# Fitting a nanobody to HypA

The site considered here mixes oily methionines and leucines with charged and polar side chains, spread over helices, strands and loops. A binder has to cover the nonpolar surface without burying polar groups that lack partners. The target is hydrogenase maturation factor HypA from Synergistota, and the binder is a 118-residue nanobody. All structures and binding effects below are computed estimates that only experiments could confirm.

Target sequence: MHEMSIVEALMEQIMKMAEEGKWEAVTRVRLKVGVMRQIVPDILEFCFEVASKGTIMEGAVLDIEEVPLSIKCDECGYEWDDKEFLGLCPKCNSIDVNVLNGMELELTNLEVEIRNAEACGR

Starting nanobody: QVQLVETGGGLVQPGGSLKLSCAASGSTSSIFWMGWYRQAPGKQRELVATMYSDGNTNSEDSVKGRFTISRDNAKNTVYLQMNSLKPEDTAVYYCNAFDDGPDNKIYWGQGTQVTVSS

Here is the predicted structure of the unmutated complex.
């Protein structure tokens, strides 16, 4: 499943950061995901819930911001949100277009808990 | 740059089969996925099937069990095997590819017409 492969790579990255930062828990993971990645948010959330069990990410909220397809025509300069995925400039019918947004796959934020030395009772 | 060429469209009777091909050429080493979309007259372009670089596939529910995406050994050509074709499958079929290289580009083919008619 494509979504599970993404979750596995994401968690590997987060676990490396957690070891360096000595995090005790991850409570929220924020992703920015472009629609052209063809990722189903509900499936990605389910895969994350399954894969995070037994880790410091268990119970964390996976917060996905979907980024729509935004295009600029290189012939006439018109910019539009291409909800129909036509790939044609609506003003001049050119196919010479450039994608401005909609191809993102980014970890944008983590909310974490770090050990409180006072609370640990060393 | 990546160029995509679709072949295999045509006229077919209901219940028939077609196999579409999409050959990618040029700088293809960073292709993350290749896919098939279709657009029927008066309708929005819709996703049909996707082949990811890791070999995973996905397809829309309306074509599951009838359409199968596959690829060649060199991983530069994808195929869409279309079986049990219905009049509602009539559309222009487009191949596309997402290149996850430095420029993050999406490439489209020019499309191939599939007509299912009795």
């Amino acid at each position: 499943m494509h979504e599970m492969s993404i979750v596995e790579a994401l968690m590997e990255q987060i676990m490396k950061m957690a070891e360096e930062g000595k995090w005790e828990a991850v409570t929220r993971v924020r992703l920015k995901v472009g629609v052209m990645r063809q990722i189903v948010p509900d499936i990605l959330e389910f895969c994350f819930e399954v894969a995070s069990k037994g880790t410091i990410m268990e119970g964390a909220v996976l917060d996905i911001e979907e980024v729509p397809l935004s295009i600029k025509c290189d012939e006439c300069g018109y910019e539009w949100d291409d909800k129909e995925f036509l790939g044609l400039c609506p003003k001049c019918n050119s196919i010479d277009v450039n994608v401005l947004n909609g191809m993102e796959l980014e970890l944008t934020n983590l909310e974490v808990e770090i050990r409180n030395a006072e609370a640990c009772g060393r | 740059q990546v160029q995509l060429v679709e072949t295999g469209g045509g006229l077919v009777q209901p219940g028939g089969s077609l196999k579409l091909s999409c050959a990618a050429s040029g700088s293809t080493s960073s292709i993350f996925w290749m896919g098939w979309y279709r657009q029927a007259p008066g309708k929005q372009r819709e996703l049909v099937a996707t082949m990811y670089s890791d070999g995973n596939t996905n397809s829309e529910d309306s074509v599951k069990g009838r359409f199968t995406i596959s690829r060649d050994n060199a991983k530069n050509t994808v195929y869409l095997q279309m079986n049990s074709l219905k009049p509602e499958d009539t559309a222009v079929y487009y191949c596309n590819a997402f290149d996850d290289g430095p420029d993050n580009k999406i490439y489209w083919g020019q499309g191939t017409q599939v007509t299912v008619s009795s």

Numbering runs sequentially along each chain and follows no antibody scheme. Substitutions are always in the binder, and each variant is compared with the parent sequence, the best design up to that point.

## The binder's three loops

The starting nanobody has no reliably modelled position on HypA, so its residues have no known partners. The first variant combines T50D in CDR2 with I106F in CDR3. The interface is plausibly less stable. No dependable pose emerges to explain why.

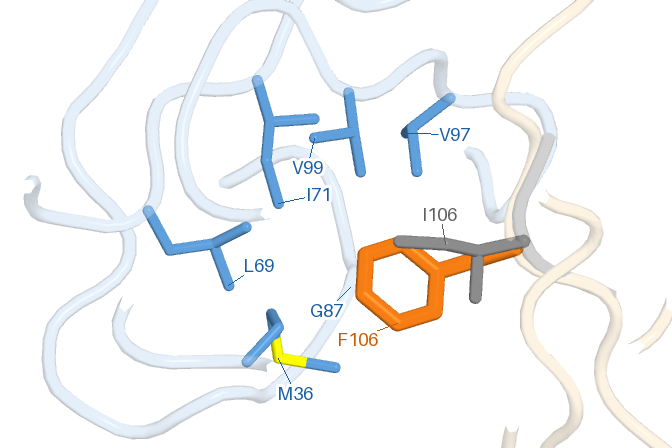
I106F near target Ile71, Val97 and Val99, with the old binder laid onto the new pose; the old side chain is gray, the new one orange and the target's residues blue. Throughout, dashed lines are the polar contacts of just the one model drawn; the text follows the consensus of the predictions, so the two can differ.

F98L and K105L replace an aromatic ring and a positive charge in CDR3 with leucines. Computationally, this binder compares unfavorably with the parent sequence. Its placement remains uncertain, and neither substitution can be singled out.

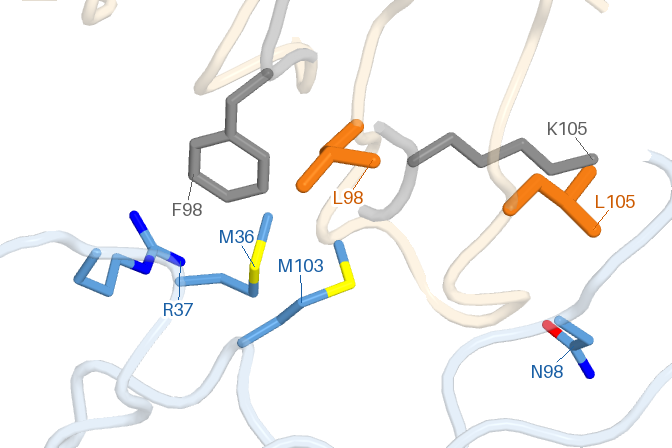
F98L and K105L with target Met36, Arg37, Asn98 and Met103.

N104F and I106F add two aromatic rings to CDR3. The predicted affinity is lower. The added nonpolar bulk brings no settled pose.

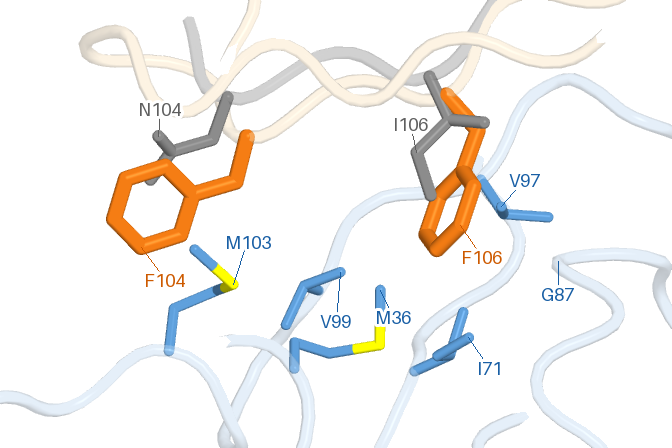
N104F and I106F near target Val97, Val99 and Met103, with the old binder laid onto the new pose.

D54A removes a negative charge from CDR2. The interface is plausibly as stable as before, and its geometry is still unresolved.

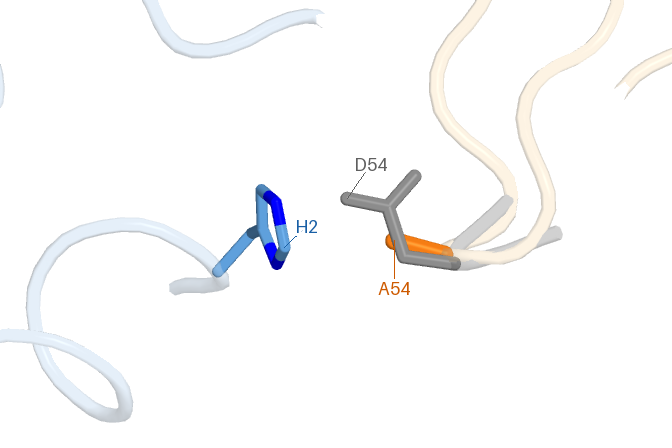
D54A near target His2, with the old binder laid onto the new pose.

N56W swaps a small CDR2 amide for a large indole. In the model, it binds comparably to the parent sequence, again without a trustworthy pose.

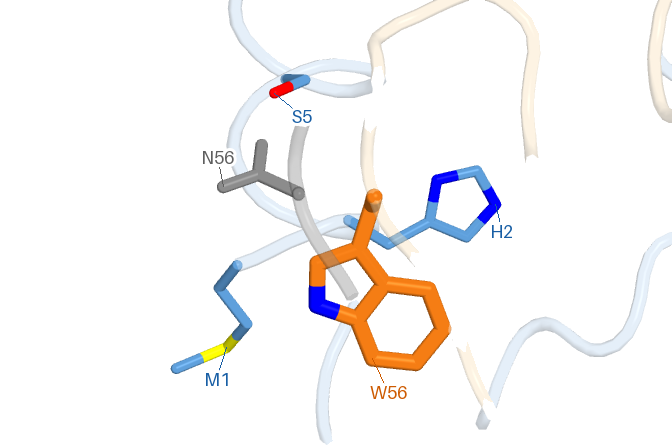
N56W with target Met1, His2 and Ser5.

W33T trades the CDR1 tryptophan for a small polar residue. The expected affinity is the same, and no contacts can be assigned.

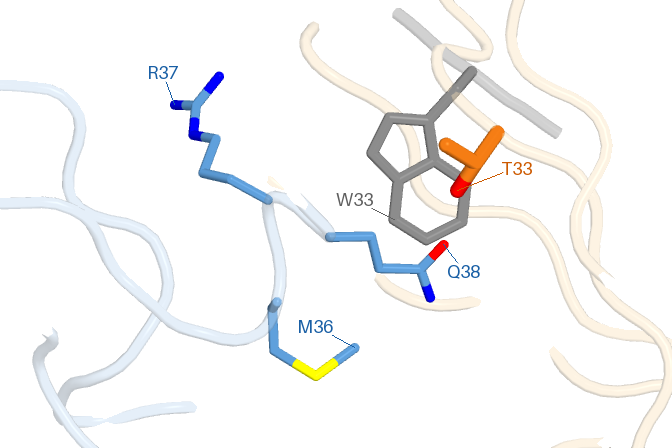
W33T with target Met36, Arg37 and Gln38.

D100T neutralizes an aspartate in CDR3. The interface is plausibly less stable. The charge may matter, though no reliable structure shows how. The starting sequence remains the parent.

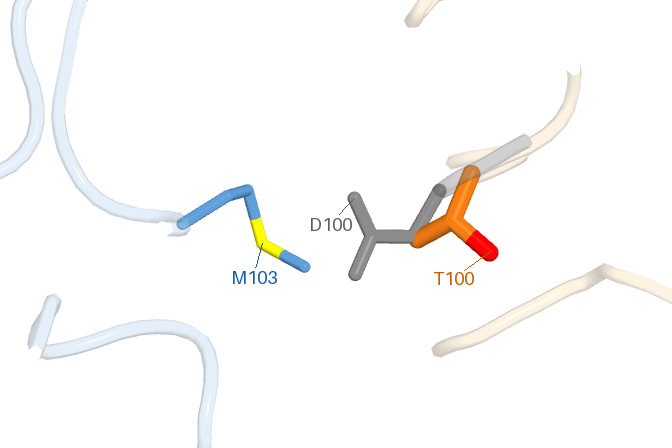
D100T near target Met103, with the old binder laid onto the new pose.

## Around target Arg37 and Gln38

Y52F and N56A remove a hydroxyl and an amide from CDR2, where partners are so far unknown. Computationally, this binder compares favorably and becomes the parent sequence. It has a defined pose, with binder Phe52 against target Gln38 and binder Ala56 making no consistent contact. Shedding polar groups may make the loop easier to bury, but the credit belongs to the pair.

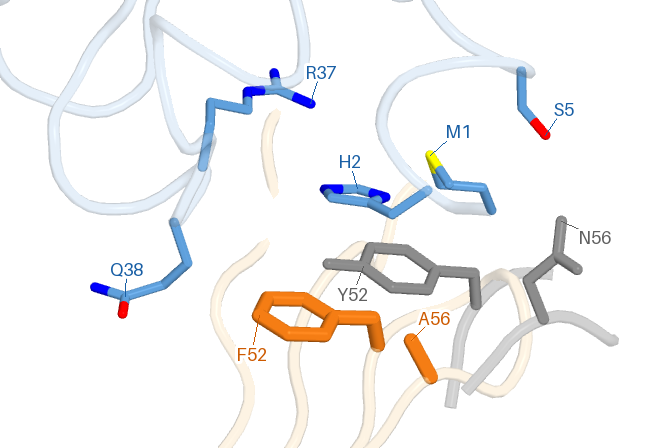
Y52F and N56A with target His2, Arg37 and Gln38.

D100W and I106Y alter two CDR3 residues: Asp100 forms a salt bridge with target Arg37, and Ile106 rests on target Val99. The predicted affinity is lower, and the pose becomes uncertain again. Losing the charge pair or crowding the interface could each be responsible.

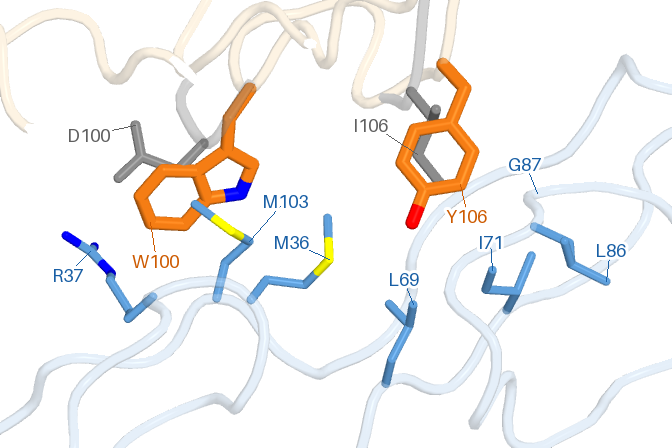
D100W and I106Y with target Met36, Arg37, Ile71 and Met103.

## CDR3 and the target's methionines

F98M and K105Q replace a ring lying on target Met36 and Met103 and a lysine paired with target Asp74 and Asp96. The interface is plausibly as stable as before, and the parent sequence stays. Of the two target methionines, binder Met98 keeps only Met36, while binder Gln105 merely grazes the surface. The lysine's salt bridges seem dispensable, perhaps because water competes for them.

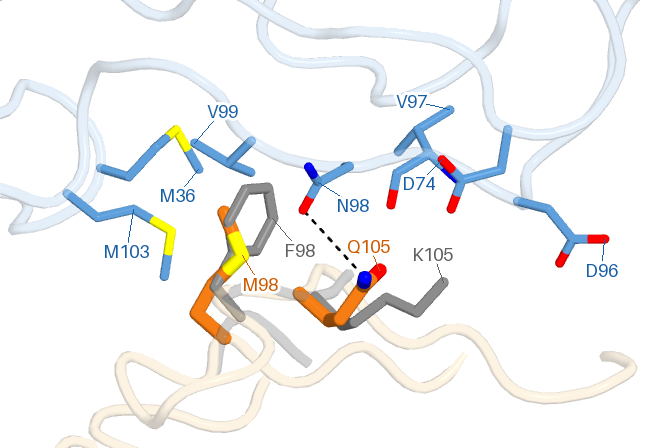
F98M and K105Q with target Met36, Asp74, Asp96 and Met103.

F98W enlarges that same ring on target Met36 and Met103. Modelled binding is far more favorable, and the substitution is carried forward. Binder Trp98 keeps both methionines and also reaches target Leu69, Ile71, Phe85, Gly87 and Val99. Binder Tyr37, Phe52 and Ile106 gain packing on target Leu86, Arg37 and Gly87, respectively. The indole probably fills a broad hydrophobic hollow that smaller side chains only partly cover.

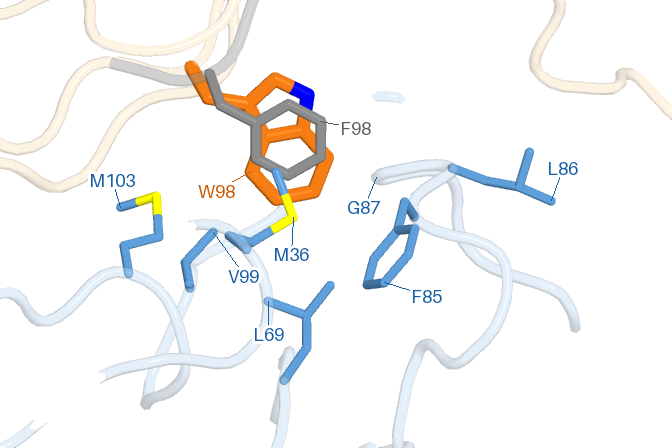
F98W with target Met36, Leu69, Phe85, Gly87, Val99 and Met103.

## CDR1, CDR3 and the Met36 region

W33L and N104M change a tryptophan resting on target Met36 and an asparagine that hydrogen-bonds to the backbone of target Val99 and touches target Met103. The expected affinity is the same, so neither is kept. Binder Leu33 makes only glancing contact, and binder Met104 retains the packing without the hydrogen bond. A new hydrogen bond from binder Asn58 to target Gln38 may offset these losses.

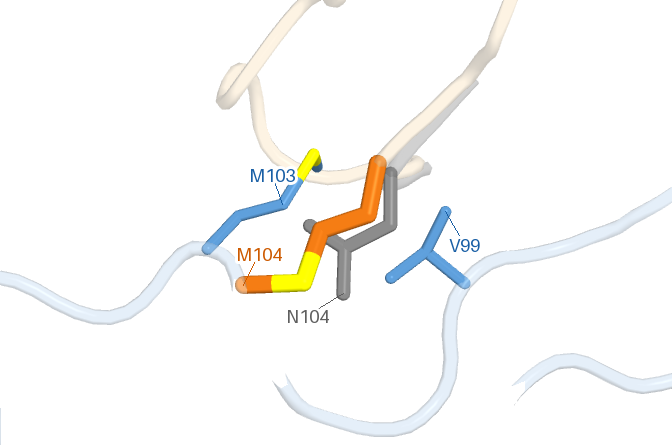
N104M with target Val99 and Met103.

S30N and W33R change a CDR1 serine with no lasting contact and the tryptophan on target Met36. The interface is plausibly more stable, and both join the parent sequence. Binder Asn30 has no steady partner either. Binder Arg33 still lies on target Met36 and adds hydrogen bonds to its backbone and to target Gln38, although binder Trp98 loses touch with target Ile71. Arginine's long stem and polar tip appear to suit this mixed surface, but its effect is not isolated.

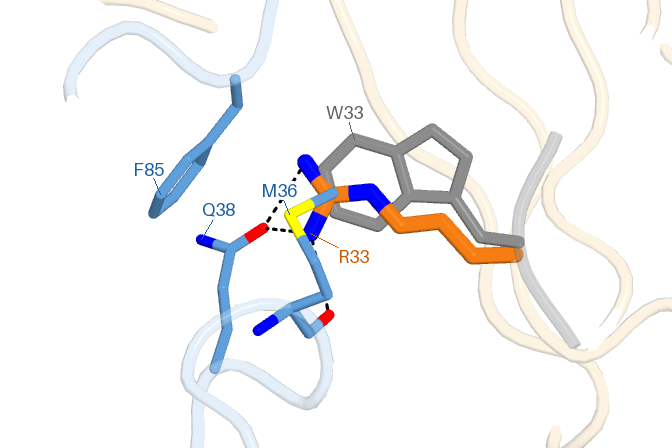
W33R with target Met36, Gln38 and Phe85.

W98F restores phenylalanine where the indole spans the target patch from Met36 to Val99. Computationally, this binder compares very unfavorably with the parent sequence. The ring reaches only target Met36 and Met103, and binder Arg45 and Ile106 lose target Leu88 and Gly87. A salt bridge from binder Lys105 to target Asp96 does not make up for it, which supports the idea that filling the hollow matters more.

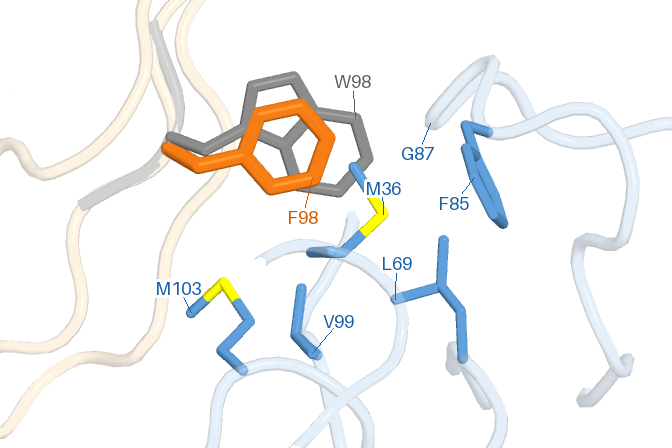
W98F with target Met36, Leu69, Phe85, Gly87, Val99 and Met103.

## The Arg37 side of the interface

F52M replaces the CDR2 ring lying against target His2, Arg37 and Gln38. The predicted affinity is unchanged, and Phe52 stays in the binder. Methionine covers the same residues, while the hydrogen bond to target Gln38 passes from binder Arg33 to binder Thr50. Nonpolar coverage here apparently does not need a ring.

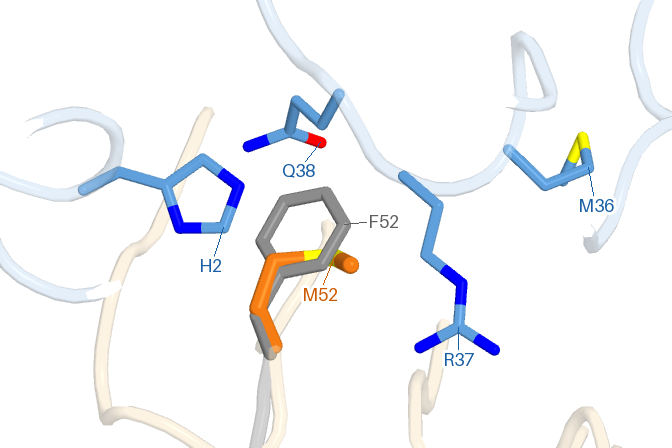
F52M with target His2, Arg37 and Gln38.

R33L and D100A remove the hydrogen bonds to target Met36 and Gln38 and the salt bridge to target Arg37. The interface is plausibly much less stable. The pose shifts, with binder Leu33 against target Phe85 and binder Ala100 scarcely reaching target Arg37. Leucine at position 33 is tolerated in an earlier variant, so the missing aspartate is the likelier cause, though both may contribute.

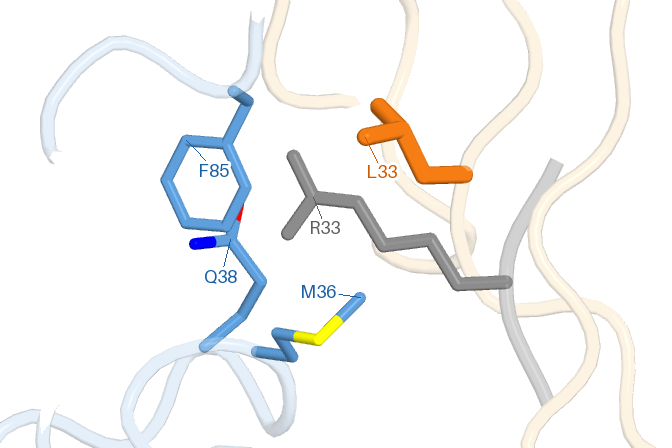
R33L with target Met36, Gln38 and Phe85.

F32L and N104Q alter a CDR1 ring on target Met36, Arg37 and Met103 and the asparagine bound to target Val99. Modelled binding is less favorable than the parent's. Binder Leu32 loses target Met36. Binder Gln104 keeps the main-chain hydrogen bond to target Val99 but loses the side-chain bond and the packing. Since methionine at 104 is tolerated in another pairing, that lost bond may not explain the decline alone.

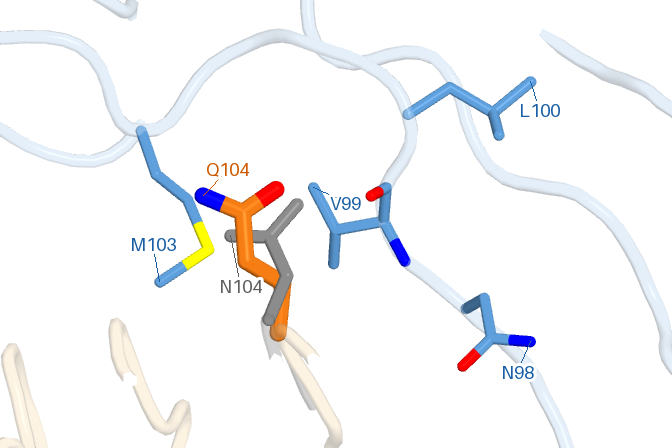
N104Q with target Val99 and Met103.

A56V and D100G enlarge an alanine touching target His2 and remove the aspartate paired with target Arg37. The expected affinity is far lower. Binder Val56 still touches target His2, whereas binder Gly100 barely reaches target Arg37. The broken salt bridge is the probable cause, perhaps with added loop flexibility, but the valine is not tested separately.

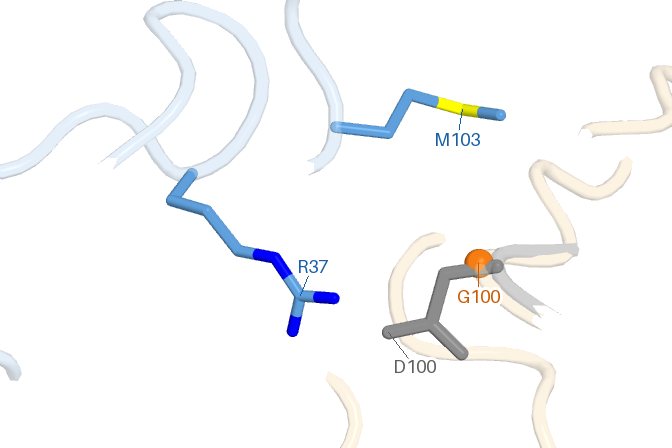
D100G with target Arg37 and Met103.

## What HypA wants from a binder

The best design carries S30N, W33R, Y52F, N56A and F98W. It has a confidently modelled interface and is predicted to bind far better than the starting nanobody.

Final nanobody: QVQLVETGGGLVQPGGSLKLSCAASGSTSNIFRMGWYRQAPGKQRELVATMFSDGATNSEDSVKGRFTISRDNAKNTVYLQMNSLKPEDTAVYYCNAWDDGPDNKIYWGQGTQVTVSS

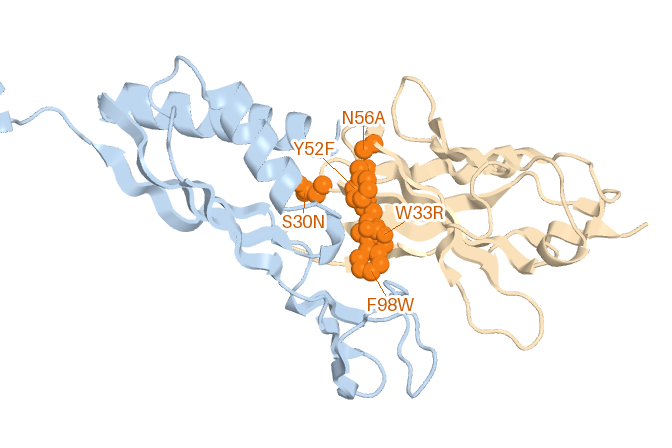
The whole final complex, with the target pale blue, the binder pale orange and the side chains that differ from the start as orange spheres.

Above all, the predictions favor tryptophan at binder position 98, covering the hydrophobic patch around target Met36, Leu69, Phe85, Val99 and Met103. They also favor aspartate at binder position 100, opposite target Arg37. Every variant that replaces it fares worse, although only D100T tests it alone.

Around these anchors, the favored binder has Phe32 on the target's methionines, Arg33 bonding to the target's Met36 backbone and Gln38, phenylalanine or methionine at 52, and Asn104 and Ile106 against target Val99. Most of these preferences rest on paired substitutions and are less certain. Binder framework residues Tyr37, Arg45 and Trp108 extend the interface over target Leu86, Leu88 and Ile95, but no variant tests them.

The predictions argue against shrinking binder Trp98 or removing the charge at binder position 100 and, more tentatively, against an aromatic ring at binder position 106.